Target, a cupin from the Terrabacteria group (its residues are written without a chain prefix): MYVIGWISQVSTGRCSMGPPVADRPFVITPKAAPTEDYSEDGTGAVVKHDLIARQVAPPNFAMRLFDIAPGEHTPYHQHPWEHEVFIVEGSGELRTIDTPQPFSTGEAVYVPPNTMHQFRNTGRNRLKFICVIPNSGDC
Starting antibody Fv (heavy chain HC, light chain LC, each numbered sequentially): VH: QVQLQQSRAELARPGASVKMSCKASGYTFTKAIIQWVKQRPGQALEWIGYIQPENGITKNNQKFKDKATLTADKSSSTAYMQLSSLTSDDSAVYYCARMHLRRHYWGQGTTLTVSS VL: DIVLTQSPAILSVTPGDSVSLSCRASQSIRDYLHWYQQRSHESPRLLITYASISLSGIPSRFSGNGSGTDFTLNINSVETEDFGMYFCQQDFQPHGTFGGGTKLEIK

Modelled complex:
Amino acid sequence: MYVIGWISQVSTGRCSMGPPVADRPFVITPKAAPTEDYSEDGTGAVVKHDLIARQVAPPNFAMRLFDIAPGEHTPYHQHPWEHEVFIVEGSGELRTIDTPQPFSTGEAVYVPPNTMHQFRNTGRNRLKFICVIPNSGDC
Amino acid sequence: QVQLQQSRAELARPGASVKMSCKASGYTFTKAIIQWVKQRPGQALEWIGYIQPENGITKNNQKFKDKATLTADKSSSTAYMQLSSLTSDDSAVYYCARMHLRRHYWGQGTTLTVSS
Amino acid sequence: DIVLTQSPAILSVTPGDSVSLSCRASQSIRDYLHWYQQRSHESPRLLITYASISLSGIPSRFSGNGSGTDFTLNINSVETEDFGMYFCQQDFQPHGTFGGGTKLEIK
């Protein structure tokens, strides 16, 4: 009998888990979380805060906060995992292979696996949303 | 600095295949898609398709479905386009471009000449 | 398919003139319209995205406006380095398309 977990990680190219799961509750701010500036010029035009993600090794899900300047957008791509998104503040459009769909503060956005998607800030202020993905997408 | 360095000009005969390269540097190769664009002399730009280097997923313009094959090698940070069954209509400059946010970087172009 | 029609095909001007280039879409693309510059023997360069948003490092003499079907690229006080081709592109549909271009040339 073959060990399914080990083979799945080797054969699928699954990223390895980081350090052991934190064993105590904690509170973290976006400022204290690992941060990636997608704009590559240090302007903070598109920023991801890894709130509860691989650096903490949560058992199932990674939670990230995206913070997007007016007129900016996330990369246009697809992958085999879903996004579950809640719009904390601001407004924008979800671009897919279909007509872009508007969203605003207080709305939820679902992106199925293998669906081309991009989040665009169409407002005049920064767009902020929580994005939850399975750990398989947090490498 | 972000740079896309494309392979040298190609000469080919009708019916042959060529494979061009686009080597990326100055950024994390897997974080942006690479698009390919055709431009015949004096003509508009024509979108061929894109590749996601992270996972190898591609999408081609239907016109190029059987003409262009897009691949990427993460270990060398290089994207490739193979053009098959060449005809004189394939003579053009071919660009690769990194489309990341509102930061677009274009390669210098690879000129393909197909002649008998 | 969304067709982009650019006009005029050729625009002959003297440096210092101000000009407007037109791009018209066959159906509404809202603000999903982008402007590129291509100088002779060079790769394309993105100037304006989403109809009116200038890219970092683009001279302020370039501006764009419009929405829906009618779009304009404005160049205030043309400089000698501005001569070349200008293309509009839409990506409202997943298979983005380009206009035929406007050549900006010295009079």
Everything said here about structure, ranking and binding comes from computational prediction, and none of it has been measured.

HC R98K + LC F92L, the first variant, ranked worse than its parent, the starting antibody, which was therefore kept. In CDR-H3, K98 preserved the salt bridge that R98 had made with target E40. In CDR-L3, F92 had rested against T99 and P100, whereas L92 reached only P100. The smaller, non-aromatic leucine may have cost useful contact, but the two mutations were not separated.

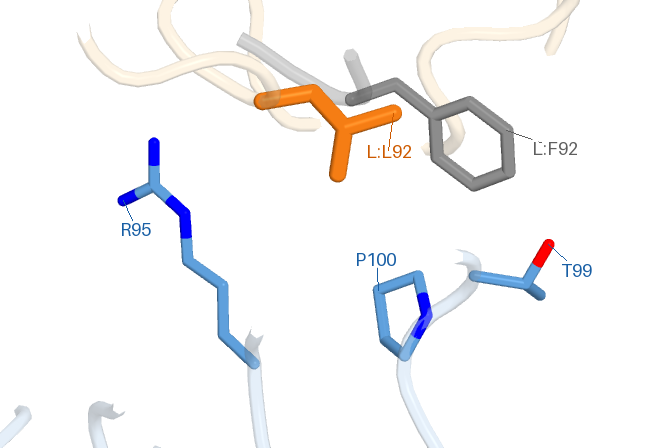
LC F92L near target residues R95, T99 and P100, with the old side chain in gray, the new one in orange and the target in blue. Here and below, any dashes link polar atoms that lie close in one sampled model; some don't hold up in repeat predictions, and the text doesn't count them.

HC Q52N + HC L101G ranked about the same as the parent, which stayed in place. In CDR-H2, N52 still hydrogen-bonded to Q78 but no longer touched H77. In CDR-H3, L101 had contacted Y38, S39, V46, T74 and P75 and hydrogen-bonded through its own backbone to H73; G101 made only slight contact with H73, R95 and Q118. New contacts from HC K31 to P75 and from HC I33 to Y76 and M116 may have offset these losses.

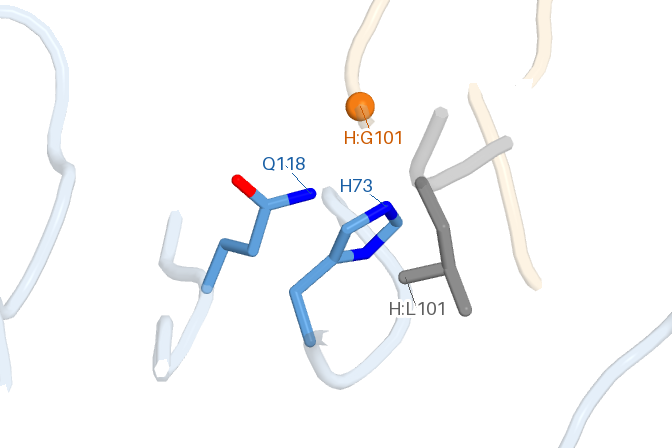
HC L101G near target residues H73 and Q118, with the old binder laid onto the new pose.

HC K31R + HC L101M ranked better than the parent and replaced it. In CDR-H1, R31 kept the salt bridge of K31 with E36, added a hydrogen bond to the backbone of D37 and touched Y38. M101, by contrast, kept only a marginal contact with H73. Arginine can form more hydrogen bonds than lysine, which fits the gains at position 31, although the pair was tested only together.

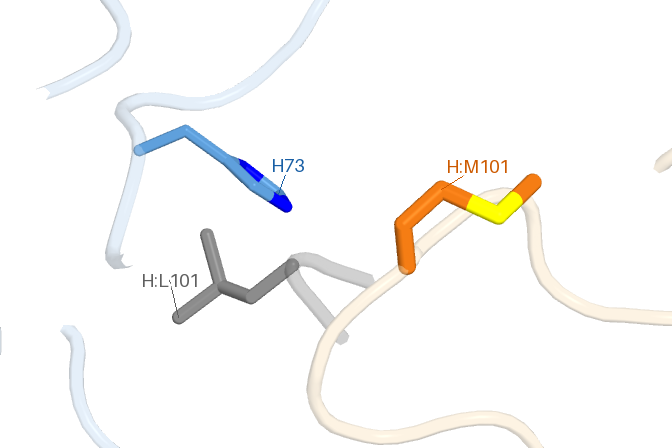
HC L101M near target residue H73, with the old binder laid onto the new pose.

LC R30I + LC D31M was predicted to bind more weakly than the parent, so neither mutation was carried forward. Both positions lie in CDR-L1. R30 had formed a salt bridge with E93 and a hydrogen bond to the backbone of P100; I30 kept only contact with P100. D31 had paired with R120 despite sitting near the like-charged E93, and M31 made no lasting contact. Two uncharged side chains could not replace these ionic interactions, a likely reason for the lower rank.

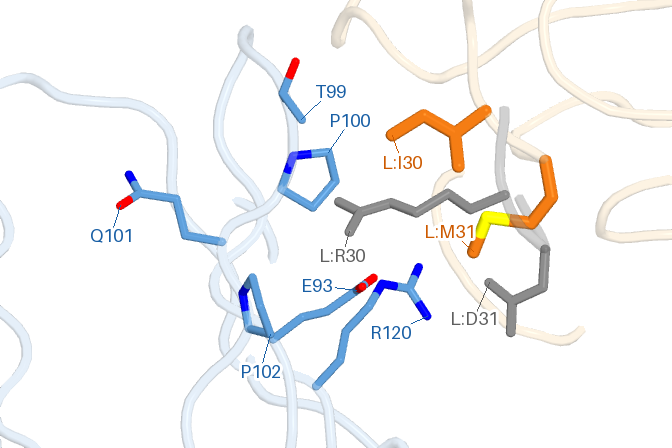
LC R30I and LC D31M near target residues E93, T99, P100, Q101, P102 and R120.

LC R30S, tested alone, was level with the parent in silico, and the parent was retained. S30 lost every contact R30 had made with E93 and P100. Elsewhere, HC H100 gained contact with Y76 and R95, and HC E54 gained a hydrogen bond to H77, while HC R103 lost its salt bridge with D41. The new contacts may have compensated, which suggests that the R30 interactions were helpful but not indispensable.

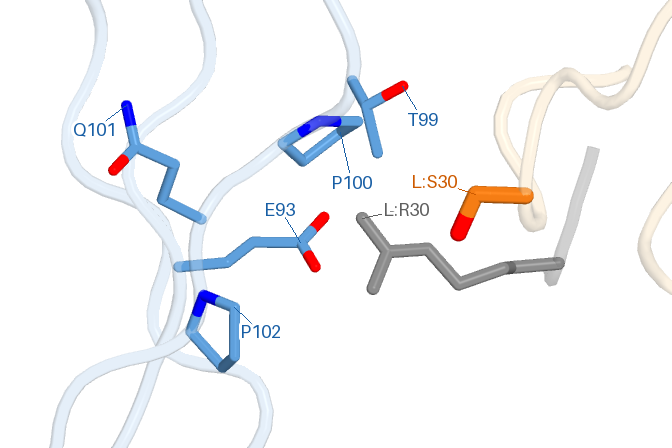
LC R30S near target residues E93, T99, P100, Q101 and P102.

HC Y27D + HC R98S + HC R103K + LC D91S ranked far worse than the parent, which remained unchanged. In the parent, HC Y27 lay against E40, HC R98 paired with E40, HC R103 with D41 and E72, and LC D91 with R95. The variant's interface could not be modelled reliably, so its new contacts cannot be interpreted. Introducing an acid near E40 and removing charges at HC 98 and LC 91 plausibly hurt, but the individual effects are unknown.

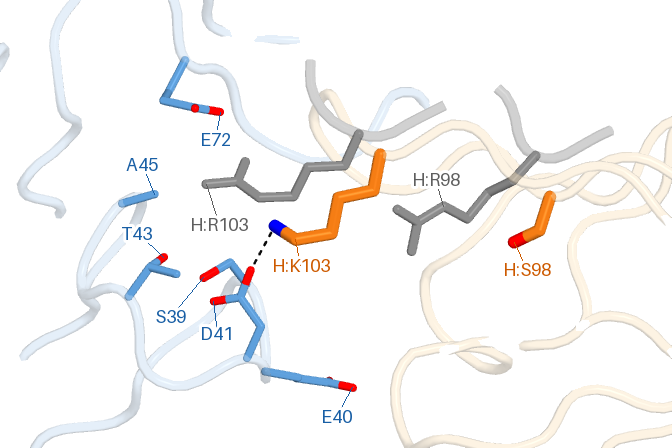
HC R103K and HC R98S near target residues S39, E40, D41, T43, A45 and E72.

HC H100Y, a single CDR-H3 mutation, outperformed the parent in silico and became the new parent. H100 had touched only H73. Y100 instead contacted Y76 and R95, and its backbone hydrogen-bonded to Q118. Some contacts were lost elsewhere, including those of HC R102 with G71. The larger aromatic side chain probably suited this part of the surface better, and here the improvement can be assigned to one mutation.

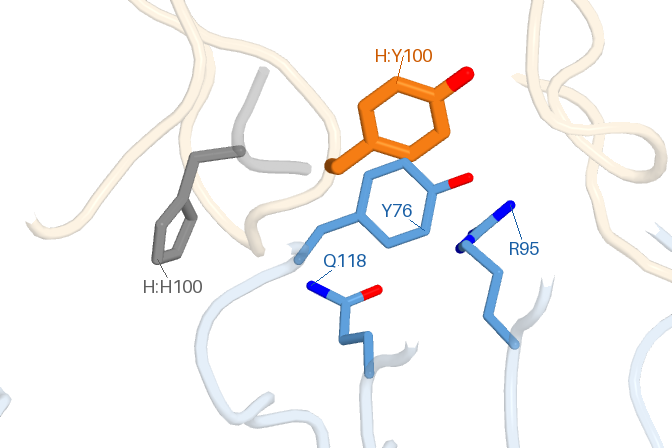
HC H100Y near target residues Y76, R95 and Q118, with the old binder laid onto the new pose.

LC F92V, also tested alone, ranked worse, and the parent was kept. V92 touched P100 but not T99, which F92 had also covered. At a distance, HC Y100 lost its contact with R95 and its backbone hydrogen bond to Q118, while HC R103 gained a salt bridge with D41. The smaller side chain offers less surface to the target, a plausible cause of the drop.

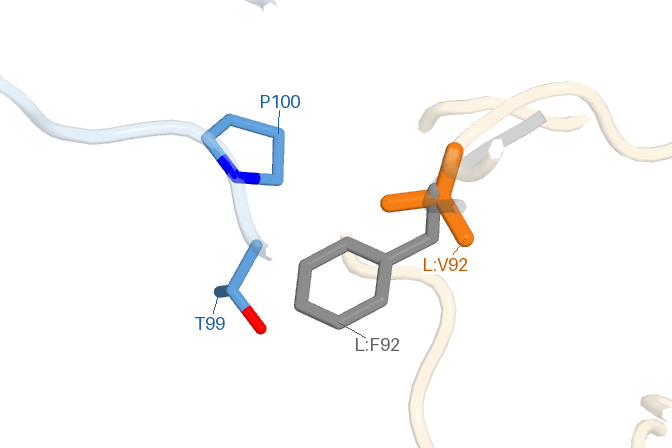
LC F92V near target residues T99 and P100.

LC D31L + LC Y32V underperformed the parent by a wide margin in silico and was not adopted. L31 could not maintain the salt bridge of D31 with R120. Its CDR-L1 neighbor Y32 had hydrogen-bonded to E93 and R120 and also touched R95 and P100; V32 only grazed E93 and R120. Valine has neither a hydroxyl group nor an aromatic ring, so both kinds of interaction were probably weakened.

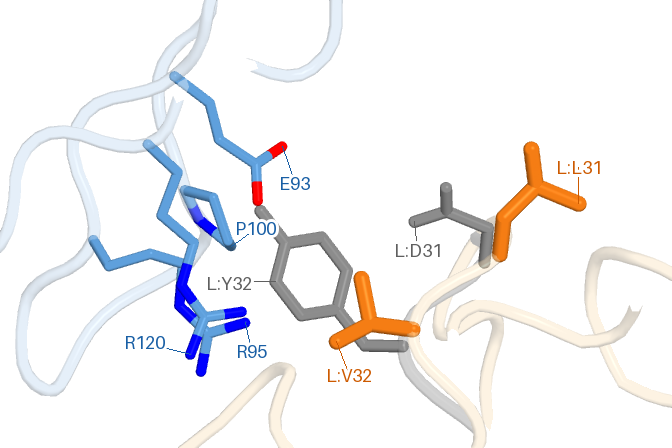
LC Y32V and LC D31L near target residues E93, R95, P100 and R120.

HC G26N + HC R31Y was expected to hurt binding severely, and the parent stood. Both mutations are in CDR-H1. G26 had made slight contact with E40, which N26 lost. Y31 still touched E36 and Y38 and hydrogen-bonded to E36, but the salt bridge of R31 was gone. Losing the positive charge opposite E36 is a reasonable explanation, though any contribution from N26 remains unresolved.

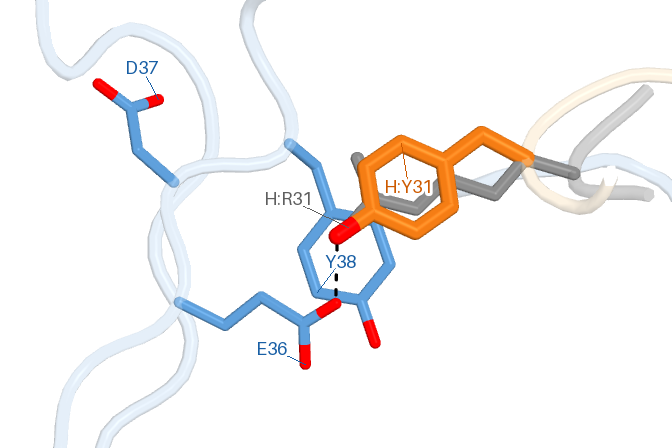
HC R31Y near target residues E36, D37 and Y38.

HC R102T + LC D31Q ranked worse than the parent, which was retained. In CDR-H3, R102 had formed a salt bridge with E72 and a hydrogen bond to the backbone of P70; T102 kept only a hydrogen bond to E72. In CDR-L1, Q31 lost the D31 salt bridge with R120 and made slight contact with E93 and T122. The antibody also settled in a somewhat different position. Two lost charge pairs probably contributed.

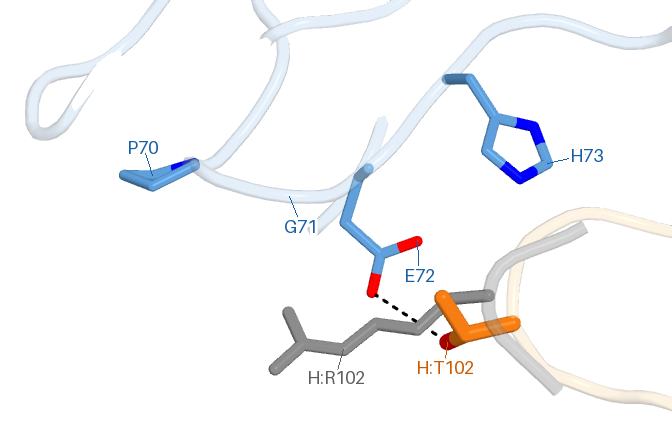
HC R102T near target residues P70, G71, E72 and H73.

HC I33N + HC N55T + HC Y100K + LC F92L was predicted to bind much more weakly than the parent, so none of its mutations was kept. N33 exchanged the I33 contact with Y76 for a hydrogen bond to that residue's backbone. T55 lost the N55 hydrogen bond to the backbone of Q78, and L92 lost T99. K100 gave up the contacts of Y100 with Y76, R95 and Q118 for a salt bridge with E40 and a hydrogen bond to the backbone of Y38. That new charge pair evidently did not compensate, perhaps because HC R98 lost its own pairing with E40.

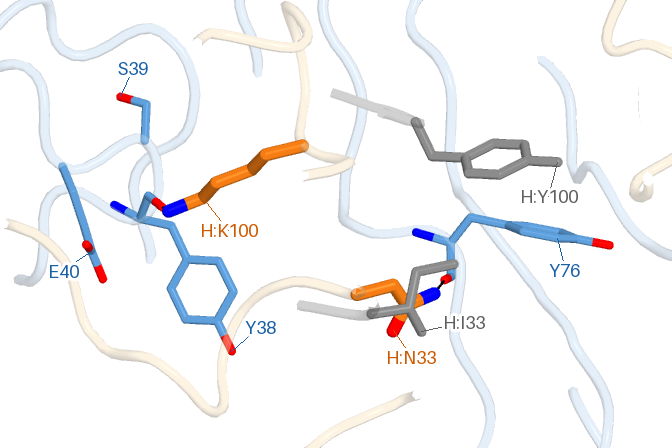
HC Y100K and HC I33N near target residues Y38, S39, E40 and Y76, with the old binder laid onto the new pose.

LC Y32W + LC D91K ranked far below the parent, which was left as it was. Y32 had bridged E93, R95, P100 and R120, while D91 in CDR-L3 had paired with R95. No trustworthy interface emerged for the variant. K91 would place a positive charge where an acid had met R95, so repulsion is a plausible factor. The effect of W32 cannot be isolated.

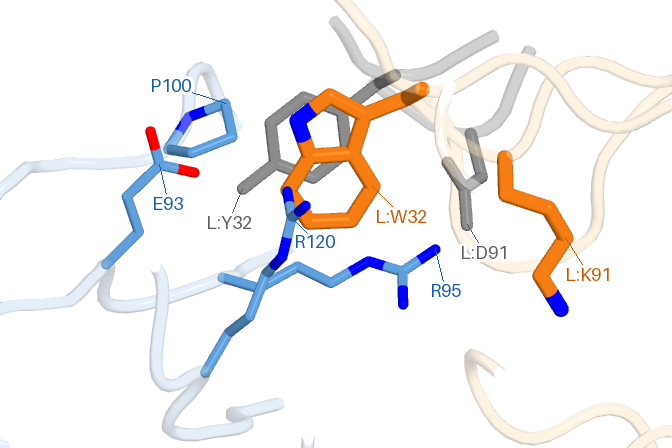
LC Y32W and LC D91K near target residues E93, R95, P100 and R120.

HC R102A + LC Y32R also fell far short of the parent in silico, and the parent was kept. A102 lost every R102 interaction with P70 and E72. R32 gained a salt bridge with E93 but lay close to the like-charged R95. The antibody shifted, and HC R103 picked up salt bridges with D41 and E72, while HC Y100 lost R95 and Q118. Repulsion from R95 may have offset the new pairing with E93.

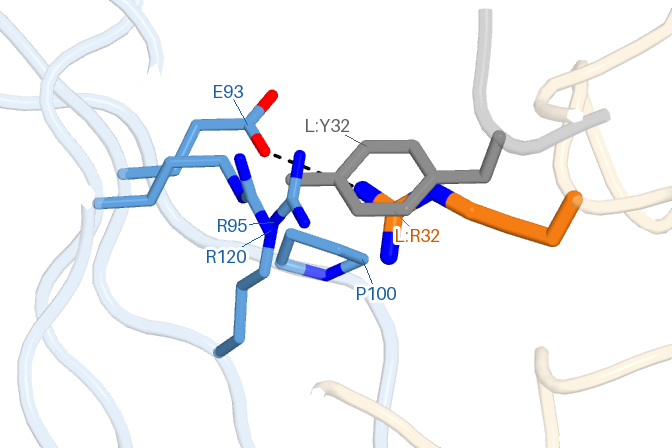
LC Y32R near target residues E93, R95, P100 and R120.

HC R31G + HC I33P + HC Q52N + LC F92D was expected to weaken binding strongly, and the parent remained. It gave no dependable interface to examine. The side chains replaced had contacted E36 and Y38 (R31), Y76 (I33), H77 and Q78 (Q52), and T99 and P100 (F92). Losing the charge of R31 and the nonpolar surface of I33 and F92 could each have mattered, but the mutations cannot be ranked against one another.

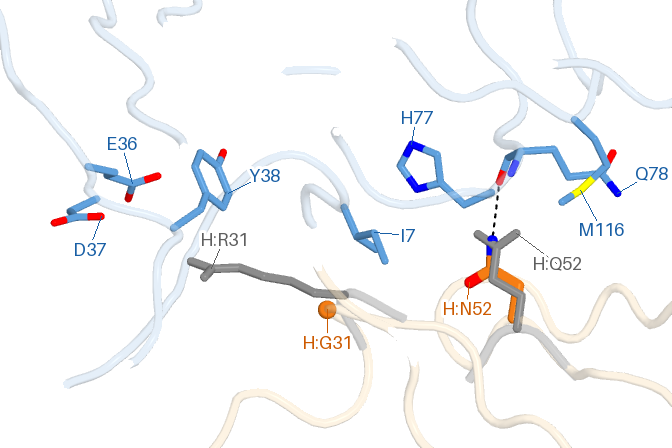
HC R31G and HC Q52N near target residues I7, E36, D37, Y38, H77, Q78 and M116.

HC Y50R + HC M101G + LC R30K + LC F92V ranked better than the parent and took its place. R50, in CDR-H2, still touched M116, and G101 had as little contact as M101. K30 maintained the salt bridge with E93 and the hydrogen bond to the backbone of P100. V92 again lost T99. HC R31 gained contact with E40 and P75, and HC V2, a framework residue, reached D41. These contacts do not show which mutation helped, and V92 had ranked worse when tested alone.

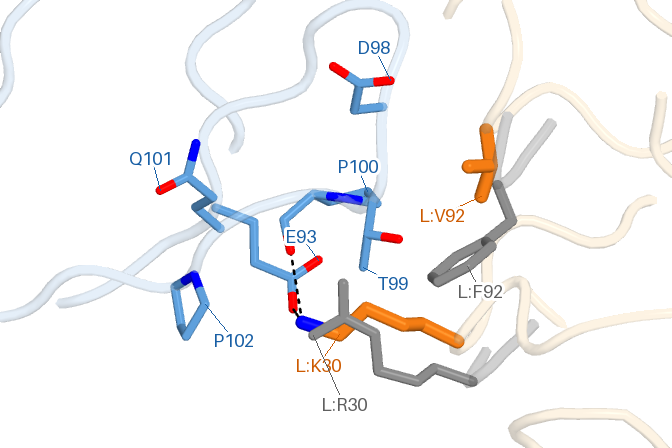
LC R30K and LC F92V near target residues E93, D98, T99, P100, Q101 and P102.

HC N55S + HC Y105N + LC D91K + LC P94L ranked far worse, leaving the parent in place. S55 lost the hydrogen bond to the backbone of Q78, and N105, in CDR-H3, lost the one to D41. L94 kept Y76 but not I97. K91 replaced the D91 salt bridge with a backbone hydrogen bond to R95. The antibody shifted on the target as well. Like charges at LC 91 and R95 are a likely problem, although four mutations were combined.

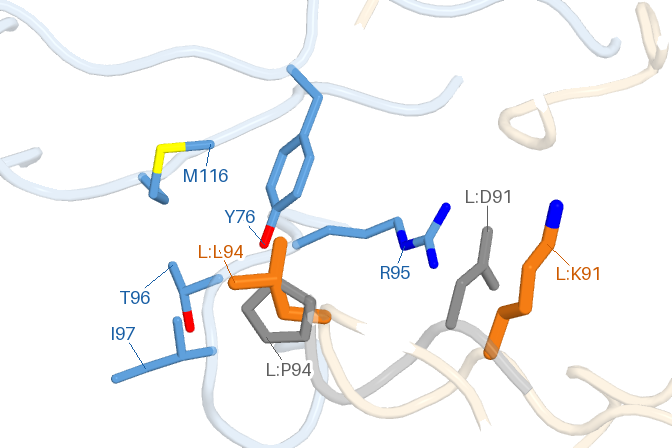
LC P94L and LC D91K near target residues Y76, R95, T96, I97 and M116.

The overall best design was the parent carrying HC K31R, Y50R, H100Y and L101G with LC R30K and F92V. It ranked far better than the starting antibody.
Final design: VH: QVQLQQSRAELARPGASVKMSCKASGYTFTRAIIQWVKQRPGQALEWIGRIQPENGITKNNQKFKDKATLTADKSSSTAYMQLSSLTSDDSAVYYCARMYGRRHYWGQGTTLTVSS VL: DIVLTQSPAILSVTPGDSVSLSCRASQSIKDYLHWYQQRSHESPRLLITYASISLSGIPSRFSGNGSGTDFTLNINSVETEDFGMYFCQQDVQPHGTFGGGTKLEIK

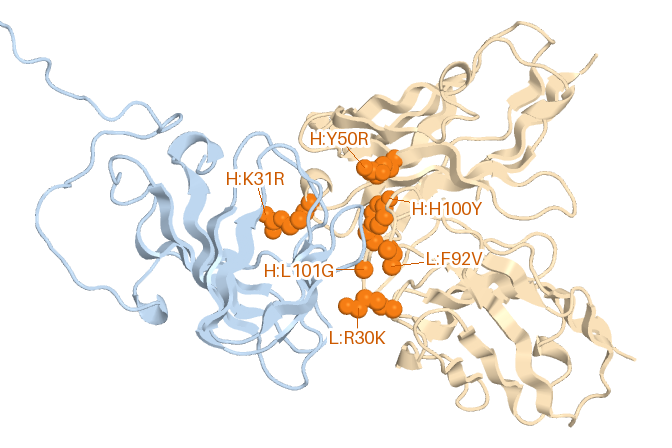
The whole final complex, with the target in pale blue, the binder in pale orange and the side chains that differ from the start shown as orange spheres.

The predictions favor a binder that matches the target's charges on both sides of the interface. The heavy chain faces an acidic stretch formed by E36, D37, E40, D41 and E72, which suits basic side chains at HC 31, 98, 102 and 103. Arginine looks preferable at HC 31, where tyrosine and glycine appeared only in variants that ranked far worse. Threonine and alanine at HC 102 also accompanied losses, always with a light-chain mutation alongside.

The light chain needs both kinds of charge. An acid at LC 31 suits R120, and one at LC 91 suits R95; every replacement tried at either position was in a losing variant, so lysine at LC 91 in particular is best avoided. A basic residue at LC 30 can pair with E93, but serine there ranked about the same, so this contact seems useful rather than essential. Tyrosine at LC 32 combines polar and aromatic contacts, and valine, tryptophan and arginine all came in variants that ranked far worse.

Tyrosine at HC 100 has the clearest support, because it improved the ranking on its own. A nonpolar residue at HC 33 suits Y76, though its replacements were tested only in combinations. HC 101 appears permissive, since methionine and glycine both occurred in improved variants. LC 92 depends on context: valine was unfavorable alone yet is present in the final design. The roles of HC 52 and HC 55 near Q78 remain unsettled, and keeping their original side chains is the cautious choice.